A largely helical patch of the GYD domain-containing protein from Trebonia sp. posed a problem of mixed chemistry. Aliphatic side chains lay beside hydroxyl and basic groups, so a binder had to cover nonpolar surface while leaving the polar groups with partners or access to water.

The target sequence was: MSTYLYHLVQTPATLAKLIAAPEDRRQTIEPIYKAVGGSVLGFWYGVGGTDVYVLGDLPDDVVATALATRVTSSGAFSSVTTTKLLTVADMLTALGGSAATAAYRAPGEPA

The starting design, a 73-residue minibinder, was: SELEEVEAKIESVELQMKAVEKMMERAEEDEANEEEPEFTPEELEIIFEFANEMMESLEAMYEALEEKKAALN

All structures and outcomes described here were computed, and none was tested by experiment. The binder met the site with two helices and their connecting loop. Each candidate carried a single substitution and was compared with the baseline, the best design up to that point.

The first candidate, I47V, shortened a side chain in the binder's second helix that rested against the target's Pro31 and Ala35. It was predicted to be beneficial and became the baseline. Val47 kept both contacts, and the backbone of the binder's Glu38 gained a hydrogen bond to the target's Lys34. The smaller residue may have let the neighbouring loop settle closer.

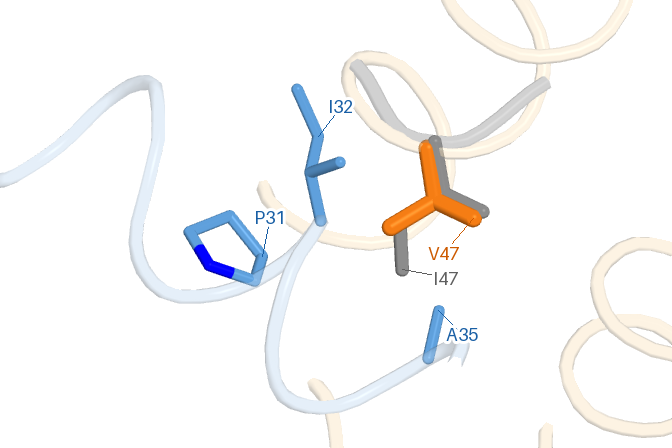
The I47V substitution, with the old side chain in gray, the new one in orange and target residues Pro31, Ile32 and Ala35 in blue. Each close-up shows one of several predicted models, with close polar atoms joined by dashes; the description keeps to bonds found in a majority of the models.

In the first helix, M23L replaced a methionine that lay against the target's Ile32, Ala35 and Val36. The candidate scored far below the baseline and was discarded. No reliable bound arrangement emerged, so the cause could only be inferred: branched leucine may have lacked the reach and flexibility to follow this nonpolar surface.

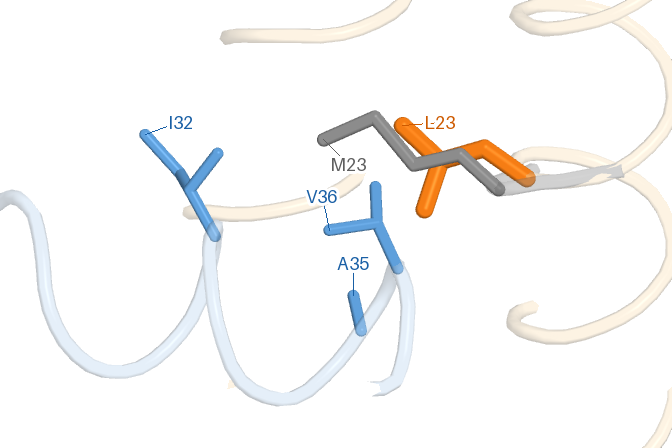
M23L beside target residues Ile32, Ala35 and Val36.

L58M altered a second-helix leucine that only grazed the target's Thr69. The substitution was expected to hurt, and leucine was retained. Met58 reached the target's Ala66, but this added contact did not explain the decline.

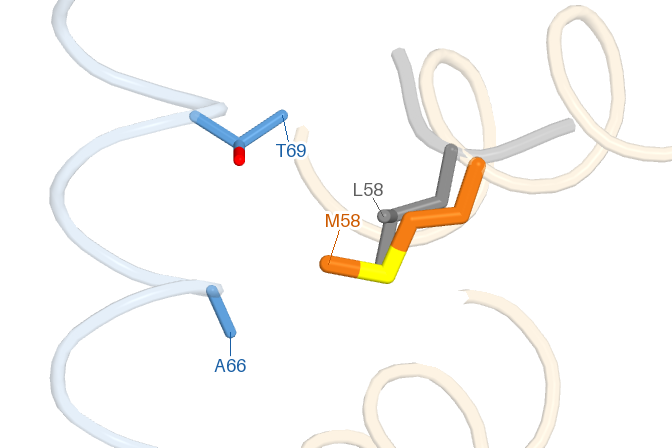
L58M with target residues Ala66 and Thr69.

Q16M replaced a first-helix glutamine that touched the target's Thr65 and Ala66 and formed hydrogen bonds to Thr69 and the Ala66 backbone. It was predicted to be deleterious and was not kept. Met16 preserved the packing but made neither hydrogen bond, suggesting that the amide contributed more than bulk.

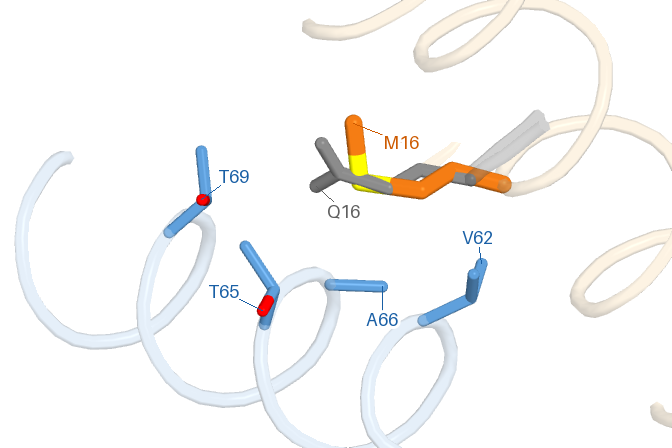
Q16M near target residues Val62, Thr65, Ala66 and Thr69.

In the binder's loop, F39I exchanged the ring covering the target's Pro31, Lys34 and Ala35 for an aliphatic group. This candidate scored far below the baseline and was dropped. It could not be placed on the target with confidence, perhaps because isoleucine could not reproduce the flat face of phenylalanine.

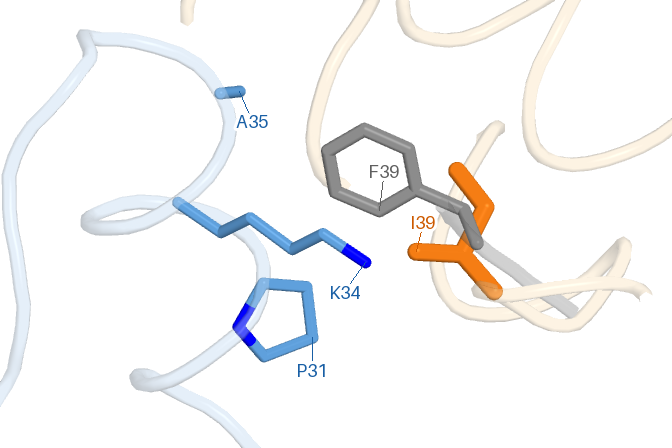
F39I with target residues Pro31, Lys34 and Ala35.

V20A trimmed a first-helix valine that had no consistent contact with the target. It was predicted to be neutral, and the baseline stood. Ala20 likewise found no steady partner. Elsewhere, the binder's Phe50 gained contact with the target's Val71, while its Met54 lost contact with the target's Leu67, with no evident net effect.

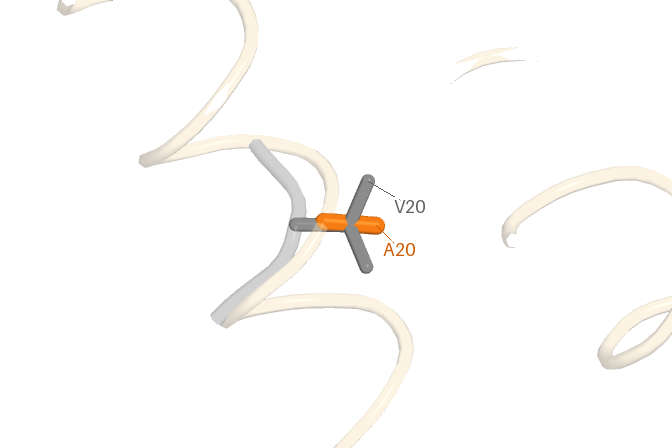
V20A, with no target residue close enough to be drawn.

Q16Y put an aromatic ring in place of the glutamine that engaged the target's Thr65, Ala66 and Thr69. It was expected to hurt severely and was rejected. No dependable complex was obtained. Like methionine, tyrosine probably could not reproduce the amide's hydrogen bonds, and its rigid bulk may have compounded the loss.

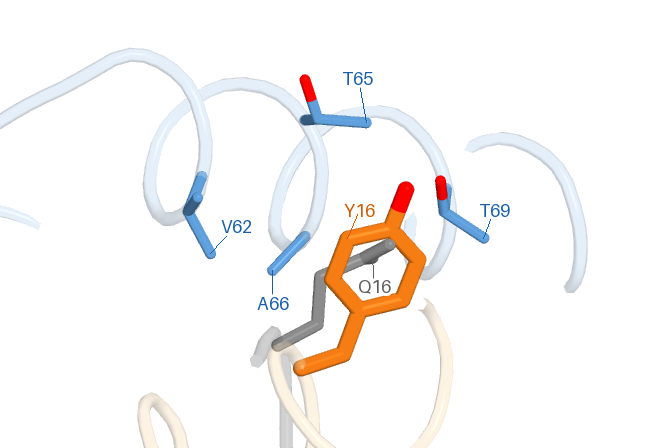
Q16Y near target residues Val62, Thr65, Ala66 and Thr69.

Early in the second helix, E43D shortened an acidic side chain that leaned on the target's Pro31. The candidate scored about level with the baseline and was not adopted. Asp43 still reached Pro31, which suggested that the extra length of glutamate mattered little.

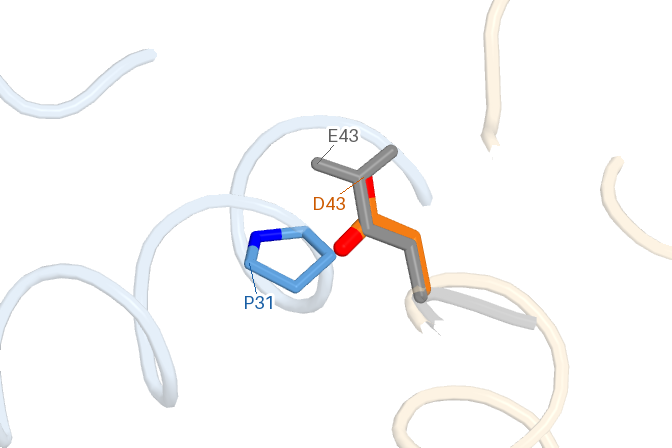
E43D beside target residue Pro31.

R26D reversed the charge of a first-helix arginine lying against the target's Ala35. It was predicted to be strongly deleterious, so arginine stayed. Asp26 made no lasting contact, and the binder's Ile46 lost the target's Pro31, although its Gln16 gained the target's Val62. Aspartate was probably too short, and its charge may have been ill suited to the carbonyl oxygens at the end of the target helix.

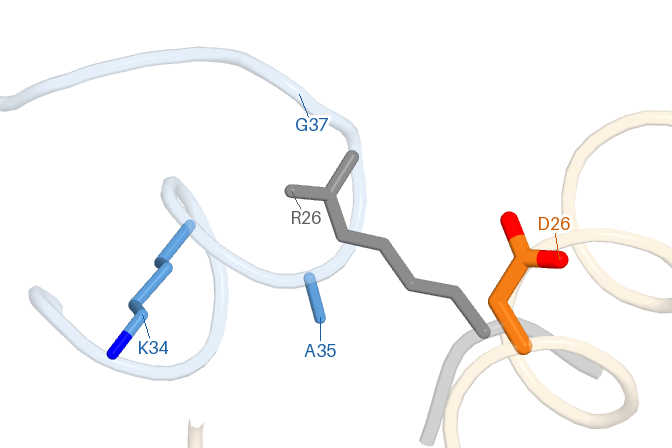
R26D with target residues Lys34, Ala35 and Gly37.

E43K made the opposite reversal at the glutamate touching the target's Pro31. This candidate scored far below the baseline and was set aside. Its position on the target was uncertain, leaving no contacts to interpret. Since aspartate had been tolerated, the positive charge or greater length of lysine was a plausible cause.

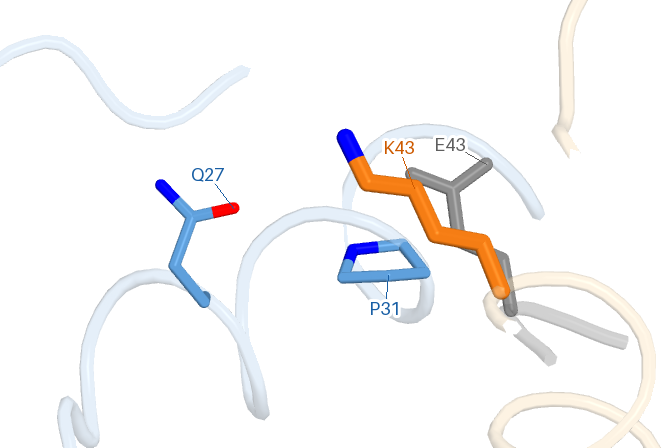
E43K near target residues Gln27 and Pro31.

F39T placed a small polar residue where the loop phenylalanine met the target's Pro31, Lys34 and Ala35. It was expected to hurt greatly and was not kept. The prediction gave no trustworthy binding mode. As with isoleucine, a shorter, branched side chain presumably left too much of this surface uncovered.

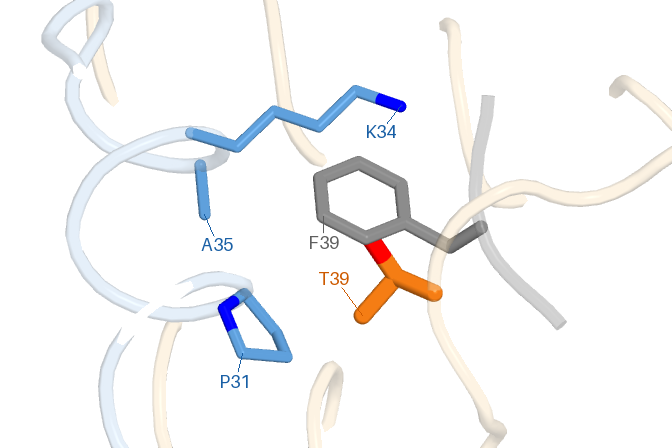
F39T with target residues Pro31, Lys34 and Ala35.

F39Y added a hydroxyl to the same ring over the target's Pro31, Lys34 and Ala35. The candidate scored far below the baseline, and phenylalanine remained. Again the binder had no reliable placement. Aromatic character alone was apparently insufficient, and the hydroxyl may have lacked room or a hydrogen-bonding partner.

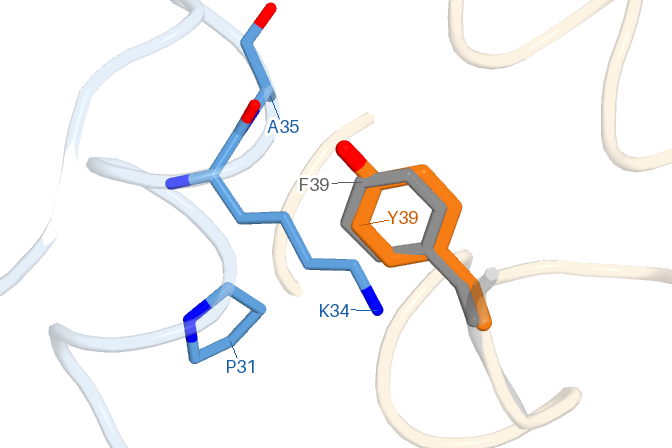
F39Y with target residues Pro31, Lys34 and Ala35.

At the adjacent loop position, E38D shortened a glutamate that touched the target's Lys34 and hydrogen-bonded to it through the binder's backbone. The substitution was predicted to be neutral and was not carried forward. Asp38 kept both interactions, consistent with a main-chain bond that depended little on side-chain length.

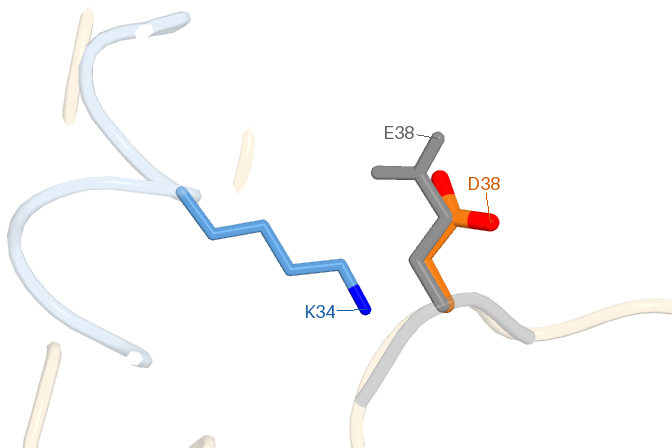
E38D beside target residue Lys34.

S57D introduced a carboxylate in the second helix, where serine had formed a hydrogen bond to the target's Ser73. The candidate scored above the baseline and replaced it, carrying I47V and S57D forward together. Asp57 gave up that hydrogen bond but touched both Ser73 and the target's Arg70, forming a salt bridge with the latter. Arg70 already paired with the binder's Glu53, and its broad guanidinium group probably benefited from another acidic partner.

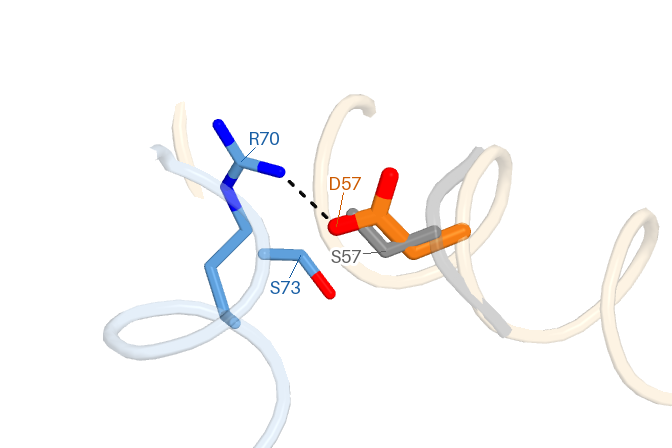
S57D with target residues Arg70 and Ser73.

F39W enlarged the loop ring that covered the target's Pro31, Lys34 and Ala35. It was predicted to be strongly deleterious and was discarded. Trp39 kept those contacts and added a hydrogen bond to the Pro31 backbone, while the binder's Arg26 traded its packing against Ala35 for hydrogen bonds to the target backbone at Ala35 and Val36. Across the site, however, the binder's Gln16 and Met61 lost their respective hydrogen bond and packing with the target's Thr69. The larger ring may have shifted the whole binder, gaining local interactions at the expense of distant ones.

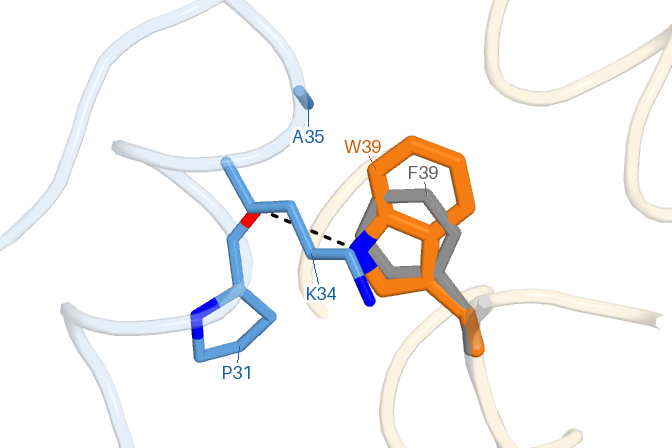
F39W with target residues Pro31, Lys34 and Ala35.

E38D was then applied to the baseline containing Asp57, in which the backbone of Glu38 still bonded to the target's Lys34. It was expected to make little difference, and glutamate was retained. The hydrogen bond persisted with Asp38, presumably because it required no particular side-chain length.

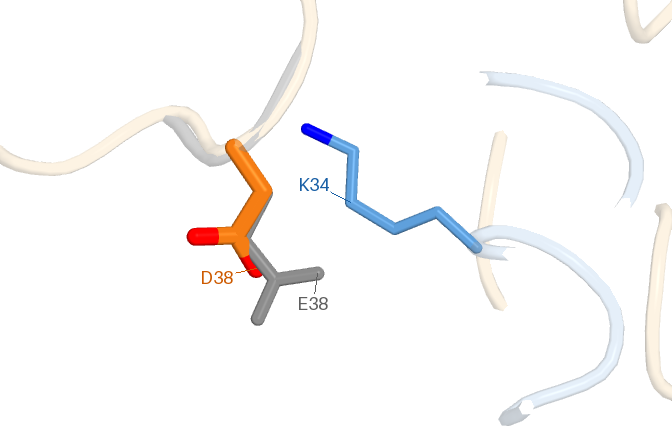
E38D and target residue Lys34.

M54F put a rigid ring in place of a second-helix methionine nestled against the target's Ala66, Leu67 and Arg70. The candidate scored far below the baseline and was rejected. Phe54 kept Ala66 and Arg70 but lost Leu67. The binder's Gln16 also lost its contact with the target's Thr65 and its hydrogen bond to Thr69, and the binder's Glu53 no longer packed against Arg70. The ring may have wedged the surfaces apart where methionine could bend to fit.

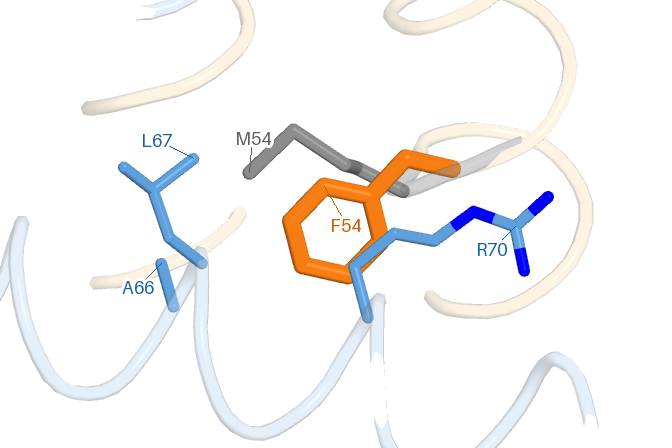
M54F with target residues Ala66, Leu67 and Arg70.

A19V enlarged a first-helix alanine that made only glancing contact with the target's Val62 and Val63. It was expected to help and entered the baseline. Val19 sat against both valines and the target's Ala66, although the binder's Met54 lost contact with the target's Leu67. The added methyl groups probably filled a nonpolar gap, outweighing that loss.

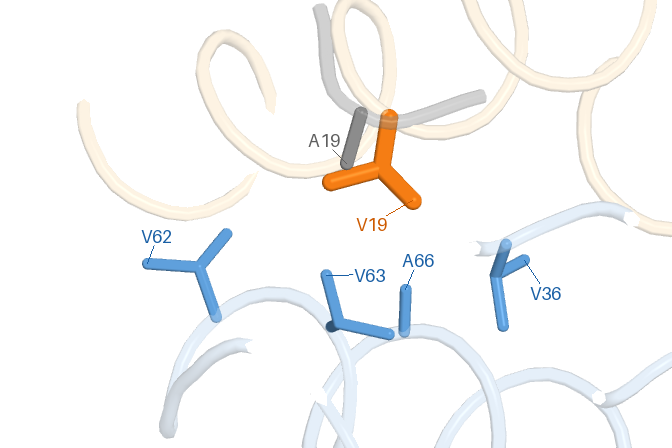
A19V among target residues Val36, Val62, Val63 and Ala66.

The best design overall combined A19V, I47V and S57D. It scored far above the starting design, and its interface was predicted with confidence.

Its sequence was: SELEEVEAKIESVELQMKVVEKMMERAEEDEANEEEPEFTPEELEIVFEFANEMMEDLEAMYEALEEKKAALN

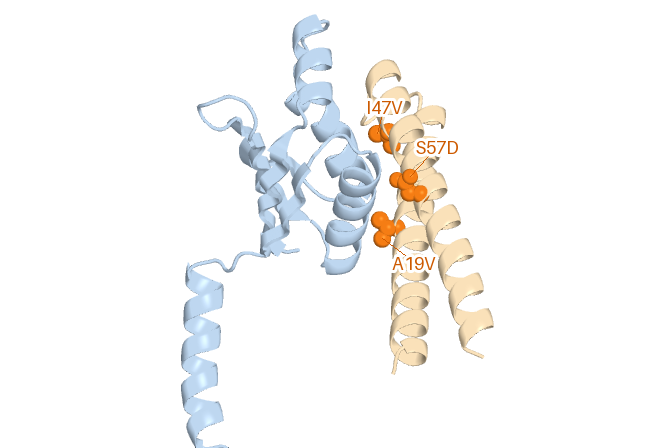
The final complex, with the target in pale blue, the binder in pale orange and the side chains changed by A19V, I47V and S57D as orange spheres.

Taken together, the predictions favored closely sized nonpolar side chains supported by specific polar partners. Over the target's Pro31, Ile32 and Ala35, they preferred a binder with flexible Met23, compact Val47 and the unmodified phenyl ring of Phe39, flanked by long, basic Arg26 and either acidic residue at position 43. Along the target helix from Val62 to Ser73, they favored a binder with Val19 to fill nonpolar space, pliable Met54, the Gln16 amide to bond with the target's Thr69, and Asp57 beside Glu53 to pair with the target's Arg70. The binder's Leu15, Ile46, Phe50 and Met61 supplied further nonpolar contact but were never varied. The predictions argued against smaller, larger or more polar replacements for Phe39, rings at binder positions 16 and 54, charge reversal at 26 or 43, methionine at 16 or 58, and even the seemingly conservative leucine at 23.